The binder covers a largely hydrophobic surface on a bacterial TrmB N-terminal domain-containing protein, formed by several strands together with neighbouring helices and loops. It is a 79-residue minibinder that makes its contacts through two helices.

Target: MEILSTLEKIGLNTNEAKTYLELLKLGSTNVGPIVTNTKLHRQLVYEALERLEDKNLVSYVIKNNRKYFQAASPSILLKTLEDKEAQIRKILPNLVKLQIEAIDKIEVKTFYGQKGFFDNLKDVVSSASKTDGIMRIIGGAKDIDFYRVIGNLYKNYVKYLEDNRVSKYLISPADYSEEFKNKFAKEKGNILKTMTVGLSSPTYTRITPEMVTIEIYTGSNDVTIIQIQNKAIAKGYLEHFELLWRQAKLYDPVLSTAIT

Starting binder: MKSKKEEEIDERISQILDVIEYLKLITAVLILALKHRSKKGKKKNEKTDKAIKAALDFNFKSIEKYLDMFIEAMEKRKR

Computed backbone of the complex, before any changes:
């Protein structure tokens, strides 16, 4: 099992591996004993021998007008791998260069202040609207930070969400207030889940299939926003959002009592 | 094989690791943002750079906190 499996992993098909292994045991032989010992159909053995010969793993001599096959040294297997390694090493710098050039094309935008904050939110809503209609949010900053920064633009933001038919899915820290959680969960289209182990960060992360944004809260009305419009990066954040979402606990506002 | 107590501890460990991984993802974006700003030779918004660096410092401390929670949970799992 180990020997046969290893031969298969390094490039021999099953018939080739069986044939080569039997030929190593038998020494120089015609096809008959190989067919008998491998229990392969004679035609399959001929095909395996031909492919092994092409790989320099089998050779033959002619005695009395008949071919007698023998396995080449098993050390040829190692030499073949070393040659393949050398070939990869030659092209590796070029492959790395292509990867680096793709990274250099990533655009990063920064915004700040209330206007930049609102402009970023509109970009995220538009992106969600063009894709699956869902803005995914991972909290971490204080529950009041969003409302403080958006201020008098909150109604404009809600209208923009409604006009674009965008729902909000929030994963919040466990220590967000019941007032916040109840208000968020009662807004049309919103779903709130909480993380019981916490989510300690001075940020809010917003994710769509096309982009990820991070809002950094540093003080009273100060906010810095990083926006990355890149589908490959966004996909990574989406996958991780799903992992957290699966583990988080649904907040049901219907079960909430009269908390002001 | 597993008791309900062992399942609860295993869930908690999984959640802690997922939060650590999330904090690493935030850190990656913060570092990328700093590199992008440096690459363009920009010296303009010192306030933005300070905010990003402060968030990085906070996140590193948070990761340390969650690693401590992970170690504690692993020790409870052994018992």
């Amino acid at each position: 099992m180990e020997i046969l499996s290893t031969l298969e992993k390094i490039g021999l098909n099953t018939n080739e591996a069986k044939t080569y292994l039997e030929l190593l045991k038998l020494g120089s032989t015609n096809v008959g004993p190989i067919v008998t010992n491998t229990k392969l159909h004679r035609q399959l053995v001929y095909e395996a021998l031909e492919r092994l010969e092409d790989k320099n793993l089998v050779s033959y001599v002619i005695k009395n007008n008949r071919k007698y096959f023998q396995a080449a040294s098993p050390s040829i297997l190692l030499k073949t791998l070393e040659d393949k390694e050398a070939q990869i090493r030659k092209i590796l710098p070029n492959l790395v260069k292509l990867q680096i050039e793709a990274i250099d094309k990533i655009e990063v935008k920064t915004f700040y202040g209330q206007k930049g904050f609102f402009d970023n939110l509109k970009d995220v809503v538009s992106s969600a609207s063009k894709t699956d209609g869902i803005m995914r949010i991972i909290g971490g900053a204080k529950d009041i930070d969003f409302y403080r920064v958006i201020g008098n633009l909150y109604k404009n933001y809600v209208k923009y969400l409604e006009d674009n038919r965008v729902s909000k899915y929030l994963i919040s820290p466990a220590d967000y207030s019941e007032e916040f959680k109840n208000k968020f969960a009662k807004e049309k289209g919103n779903i709130l889940k909480t993380m019981t182990v916490g989510l300690s960060s001075p940020t809010y992360t917003r994710i769509t299939p096309e982009m990820v944004t991070i809002e950094i809260y540093t003080g009273s009305n100060d906010v810095t926003i990083i926006q990355i419009q890149n589908k490959a990066i966004a996909k990574g954040y989406l996958e991780h959002f799903e992992l957290l979402w699966r583990q988080a606990k649904l907040y049901d506002p219907v079960l909430s009592t009269a908390i002001t | 094989m597993k008791s309900k107590k062992e399942e609860e501890i295993d869930e908690r460990i999984s959640q802690i690791l997922d939060v650590i991984e999330y904090l690493k993802l935030i850190t990656a974006v913060l570092i990328l943002a700093l590199k992008h700003r440096s690459k363009k030779g920009k010296k303009k918004n010192e306030k933005t750079d300070k905010a990003i660096k402060a968030a990085l410092d906070f996140n590193f401390k948070s990761i340390e906190k969650y690693l401590d929670m992970f170690i504690e949970a692993m020790e409870k799992r052994k018992r």

All structures and binding effects here come from calculation, not experiment. Each round tests a binder mutation against the baseline, the top-ranked design up to that point.

## Round 1: V29S

V29S is predicted to bind better. In helix 1, valine sits against the target's I214, I226, I228 and Y237. Serine gives up that packing and hydrogen bonds to Y237 instead. Elsewhere, the binder's L30 loses target I216, and backbone hydrogen bonds from its D18 and Y22 to target H240 disappear.

Shrinking a hydrophobic side chain in such surroundings usually costs something, so the inference is that a hydroxyl partner for Y237 more than compensates. V29S becomes the baseline.

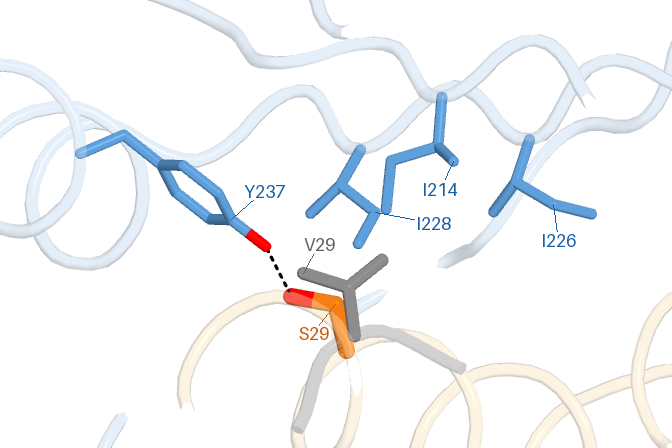
V29S beside target I214, I226, I228 and Y237, with the old side chain gray, the new one orange and target residues blue. In every panel, a dashed line is a polar contact in that particular model; the text goes by what most predictions agree on, which may be fewer bonds.

## Round 2: Q15V

Q15V leaves predicted affinity essentially unchanged. This helix 1 glutamine lies against target M195, V197 and Q247, and hydrogen bonds to T196 and the Q247 backbone. Valine, shorter and nonpolar, loses M195 and those bonds but still touches V197 and Q247. The glutamine's polar contacts seem dispensable, and the baseline stays.

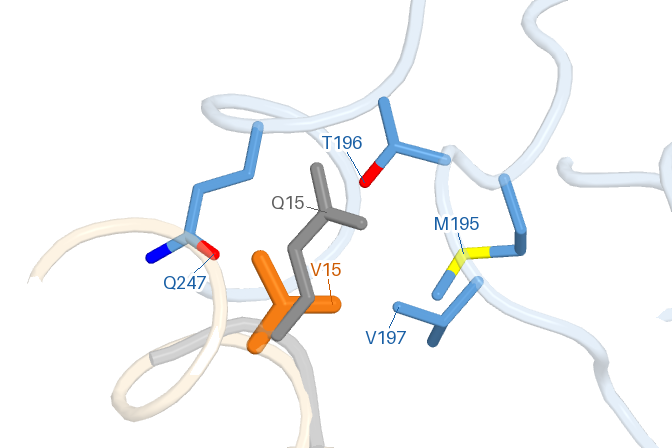
Q15V with target M195, T196, V197 and Q247.

## Round 3: I26T

The calculation is indifferent to I26T. Isoleucine reaches from helix 1 to target I214 and Y237, while the smaller, more polar threonine touches only Y237. The I214 contact apparently adds little, although a new salt bridge from binder K39 to target D104 could mask a cost. I26 is retained.

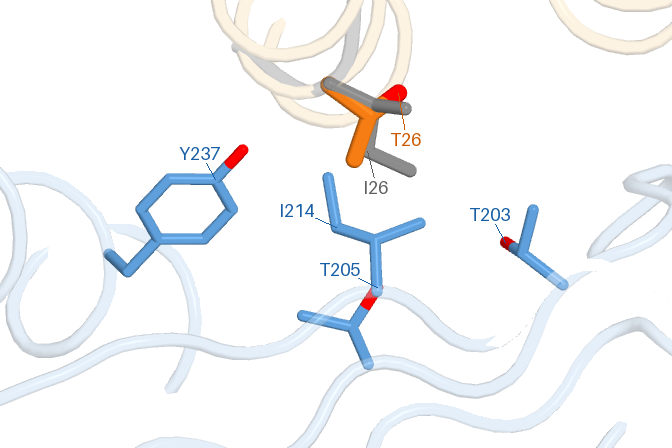
I26T with target T203, T205, I214 and Y237.

## Round 4: Q15M

Q15M ranks level with the baseline and is not kept. Methionine is long enough to preserve the packing with target M195, V197 and Q247, but lacks the amide that bonds to T196 and the Q247 backbone. Taken with valine, this suggests that position 15 is flexible about both length and polarity.

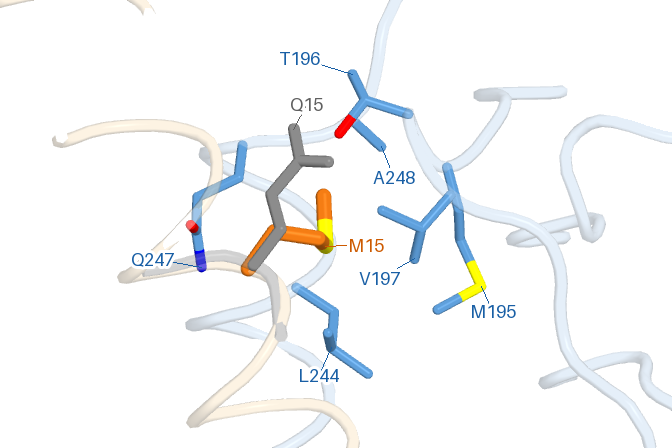
Q15M with target M195, T196, V197, L244, Q247 and A248.

## Round 5: F58E

F58E is expected neither to enhance nor to reduce affinity. The phenylalanine in helix 2 covers the target loop at S200, S201 and P202, whereas glutamate touches just P202. Tolerance of a charge here hints that the site is partly open to solvent. The baseline keeps F58.

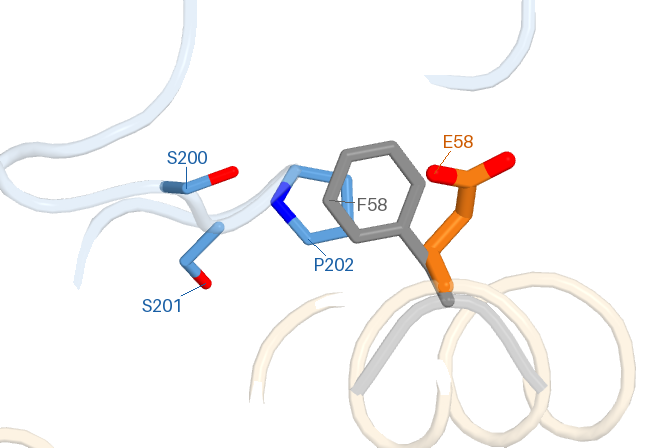
F58E with target S200, S201 and P202.

## Round 6: M69L

M69L is an equally good predicted binder and is set aside. Methionine in helix 2 only grazes target V197, and the shorter leucine makes no lasting contact. There was probably little to lose.

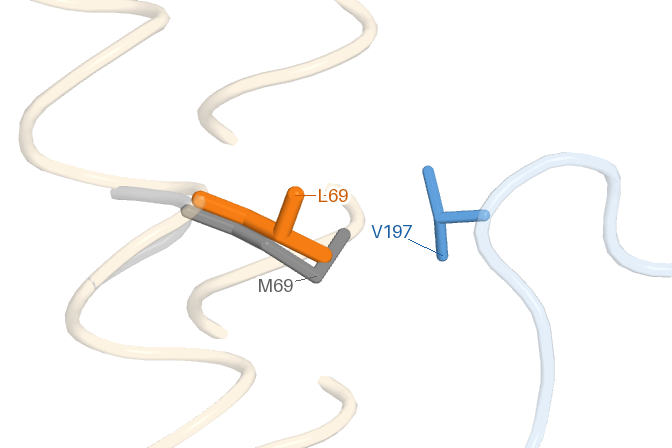
M69L with target V197.

## Round 7: R37H

With R37H, the ranking holds steady. The helix 1 arginine brushes target T110 and Y112, and histidine reaches neither consistently. Arginine's length and charge seem to contribute little, but with no gain the baseline stands.

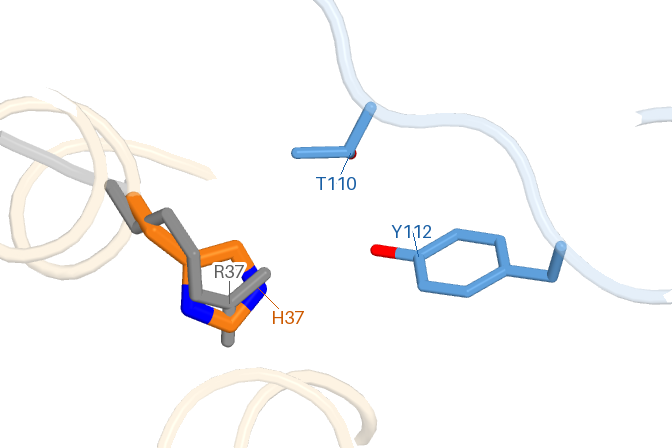
R37H with target T110 and Y112.

## Round 8: T48P

T48P is predicted to bind about as well as the baseline. Threonine in helix 2 contacts target T110, Y112 and T224, with a hydrogen bond to Y112. Proline keeps only T110 and can disrupt a helix. Polar contacts gained by binder R37, K39 and N59 may offset the losses. The mutation is dropped.

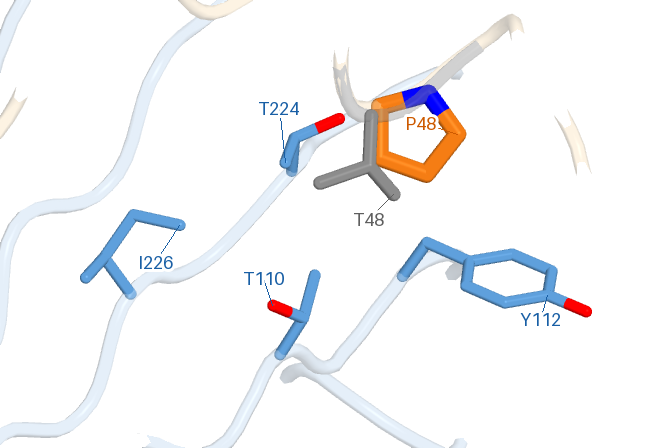
T48P with target T110, Y112, T224 and I226.

## Round 9: E21Y

E21Y is neither favored nor disfavored. Glutamate in helix 1 hardly meets target H240, while tyrosine lays its larger aromatic side chain against it. The added contact brings no predicted benefit, so E21 stays.

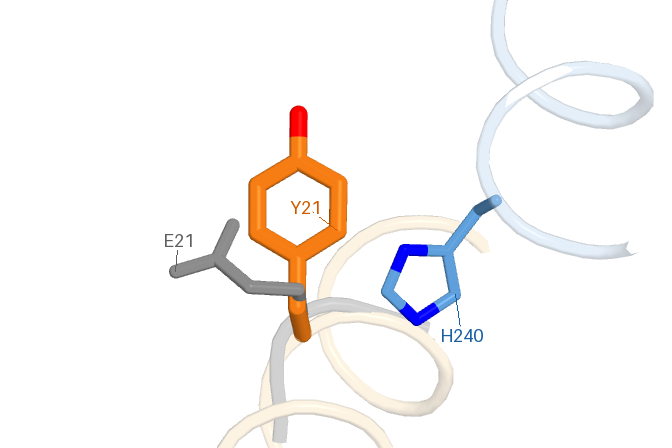
E21Y with target H240.

## Round 10: R12N

Predicted affinity stays flat with R12N. Both side chains rest against target V197 from helix 1, and asparagine adds a hydrogen bond to T196. Such a bond at the edge of an interface may merely replace one to water. R12N is not carried forward.

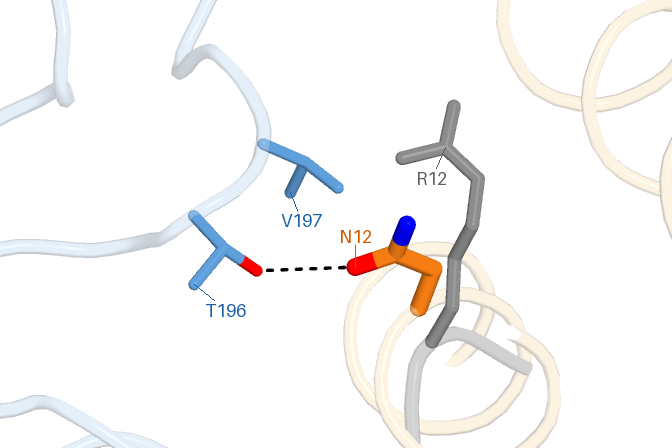
R12N with target T196 and V197.

## Round 11: F58L

F58L ranks alongside the baseline, which remains in place. Like glutamate, leucine keeps target P202 and loses S200 and S201. Since aromatic, aliphatic and acidic side chains fare alike, position 58 seems to demand no particular chemistry.

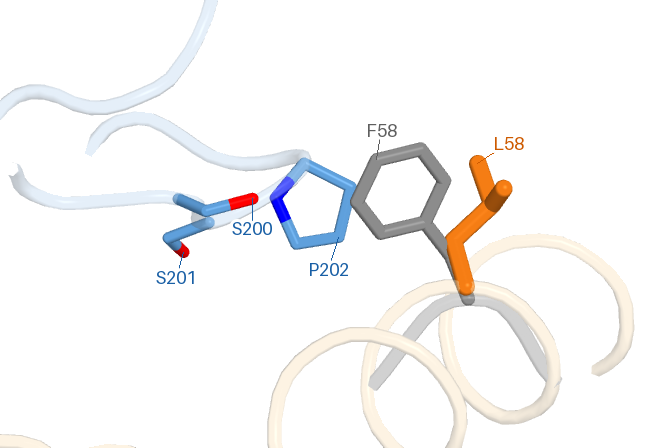
F58L with target S200, S201 and P202.

## Round 12: M69F

M69F makes no appreciable difference to predicted binding and is discarded. Despite its bulk, phenylalanine turns methionine's faint touch on target V197 into no stable contact at all. As with leucine, the position looks too peripheral to matter.

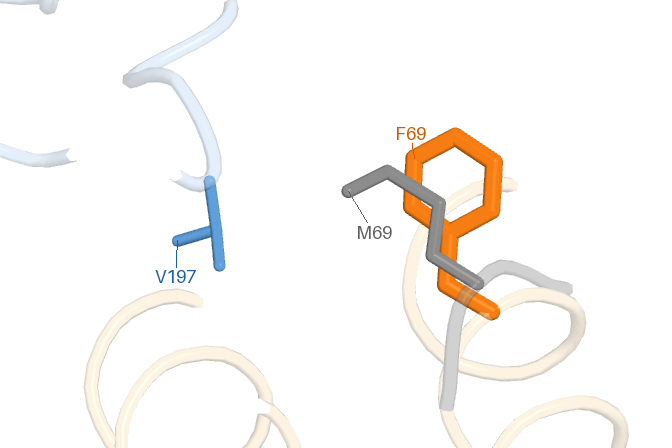
M69F with target V197.

## Round 13: D18T

The calculation rates D18T on a par with the baseline. Aspartate in helix 1 hydrogen bonds to target Q247. Threonine keeps that bond, removes the charge and adds packing with L243 and L244, while binder R12 loses target V197. A neutral side chain looks well suited to those leucines, yet there is no net gain and D18 stays.

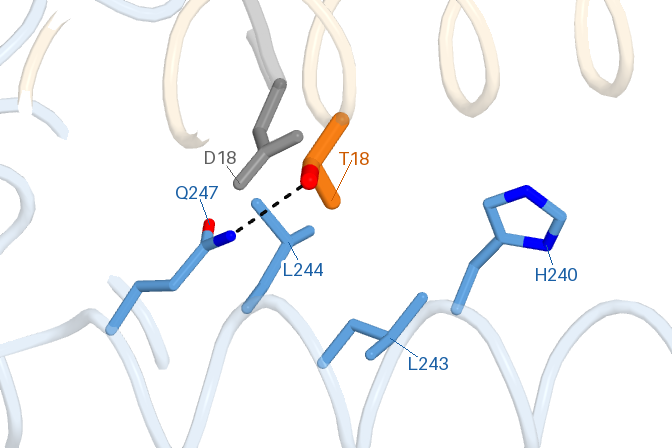
D18T with target H240, L243, L244 and Q247.

## Round 14: D18S

D18S is expected to enhance affinity. Serine preserves aspartate's hydrogen bond to target Q247, touches L243 and bonds through its backbone to H240. The backbone of binder Y22 also regains H240.

Charge removal alone cannot explain this, since threonine does that too. Serine's smaller size may let helix 1 settle better against the target helix. However, the same backbone bonds appear with M69F without benefit, so the contacts are an incomplete explanation. V29S/D18S becomes the baseline.

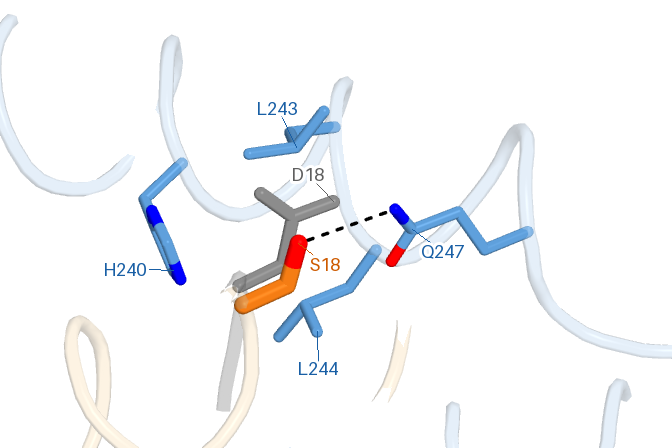
D18S with target H240, L243, L244 and Q247.

## Round 15: Y22R

Y22R is strongly disfavored by the calculation. Tyrosine in helix 1 nestles among target I138, T205 and L244, hydrogen bonding to T205 and, through its backbone, to H240. Arginine touches I138, L199 and H240, but loses L244 and both bonds. Binder R12 and Q15 also shed packing contacts.

The likely problem is that a flexible, charged side chain replaces a rigid ring in a mostly nonpolar site, with no salt bridge to compensate. Y22 is retained.

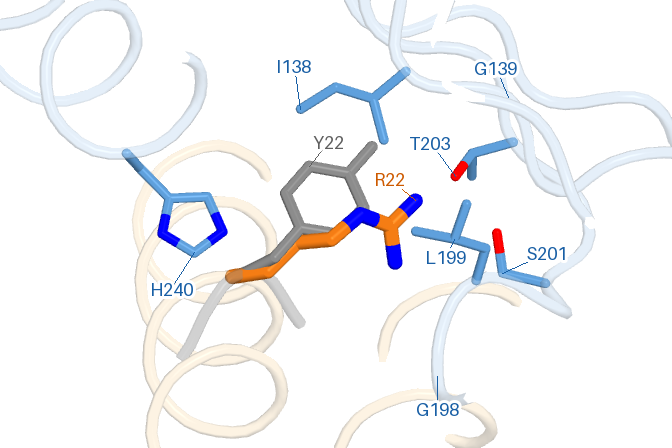
Y22R with target I138, G139, G198, L199, S201, T203 and H240.

## What the predictions favor

The best design overall is V29S/D18S, which ranks higher than the start and has a confidently modelled interface.

Final binder: MKSKKEEEIDERISQILSVIEYLKLITASLILALKHRSKKGKKKNEKTDKAIKAALDFNFKSIEKYLDMFIEAMEKRKR

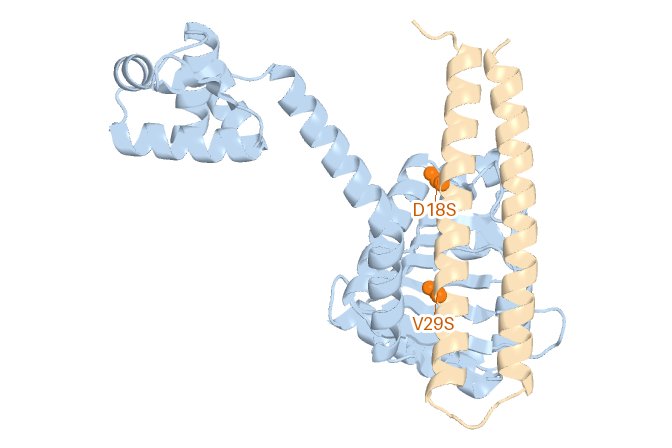
The final complex, with the target pale blue, the binder pale orange and the side chains changed from the start as orange spheres.

The predictions favor keeping tyrosine at binder position 22, with its ring among target I138, T205 and L244 and a hydrogen bond to T205. They also favor serine at 29, bonding to Y237, and at 18, bonding to Q247.

Around these, binder L25, L30, L32, A33, I52 and A55 supply nonpolar packing, while N59, S62 and Y66 hydrogen bond to the target loop from V197 to S201. These positions were not mutated, so their importance is inferred from the model alone. Binder positions 12, 15, 21, 26, 37, 48, 58 and 69 accept the substitutions tried without improving.

The main thing to avoid is arginine at 22, and probably other charged replacements for that ring. Extra bulk or hydrogen bonds at the margins bring no predicted gain. This surface appears to favor an aromatic anchor with small hydroxyl side chains on either side of it along the helix.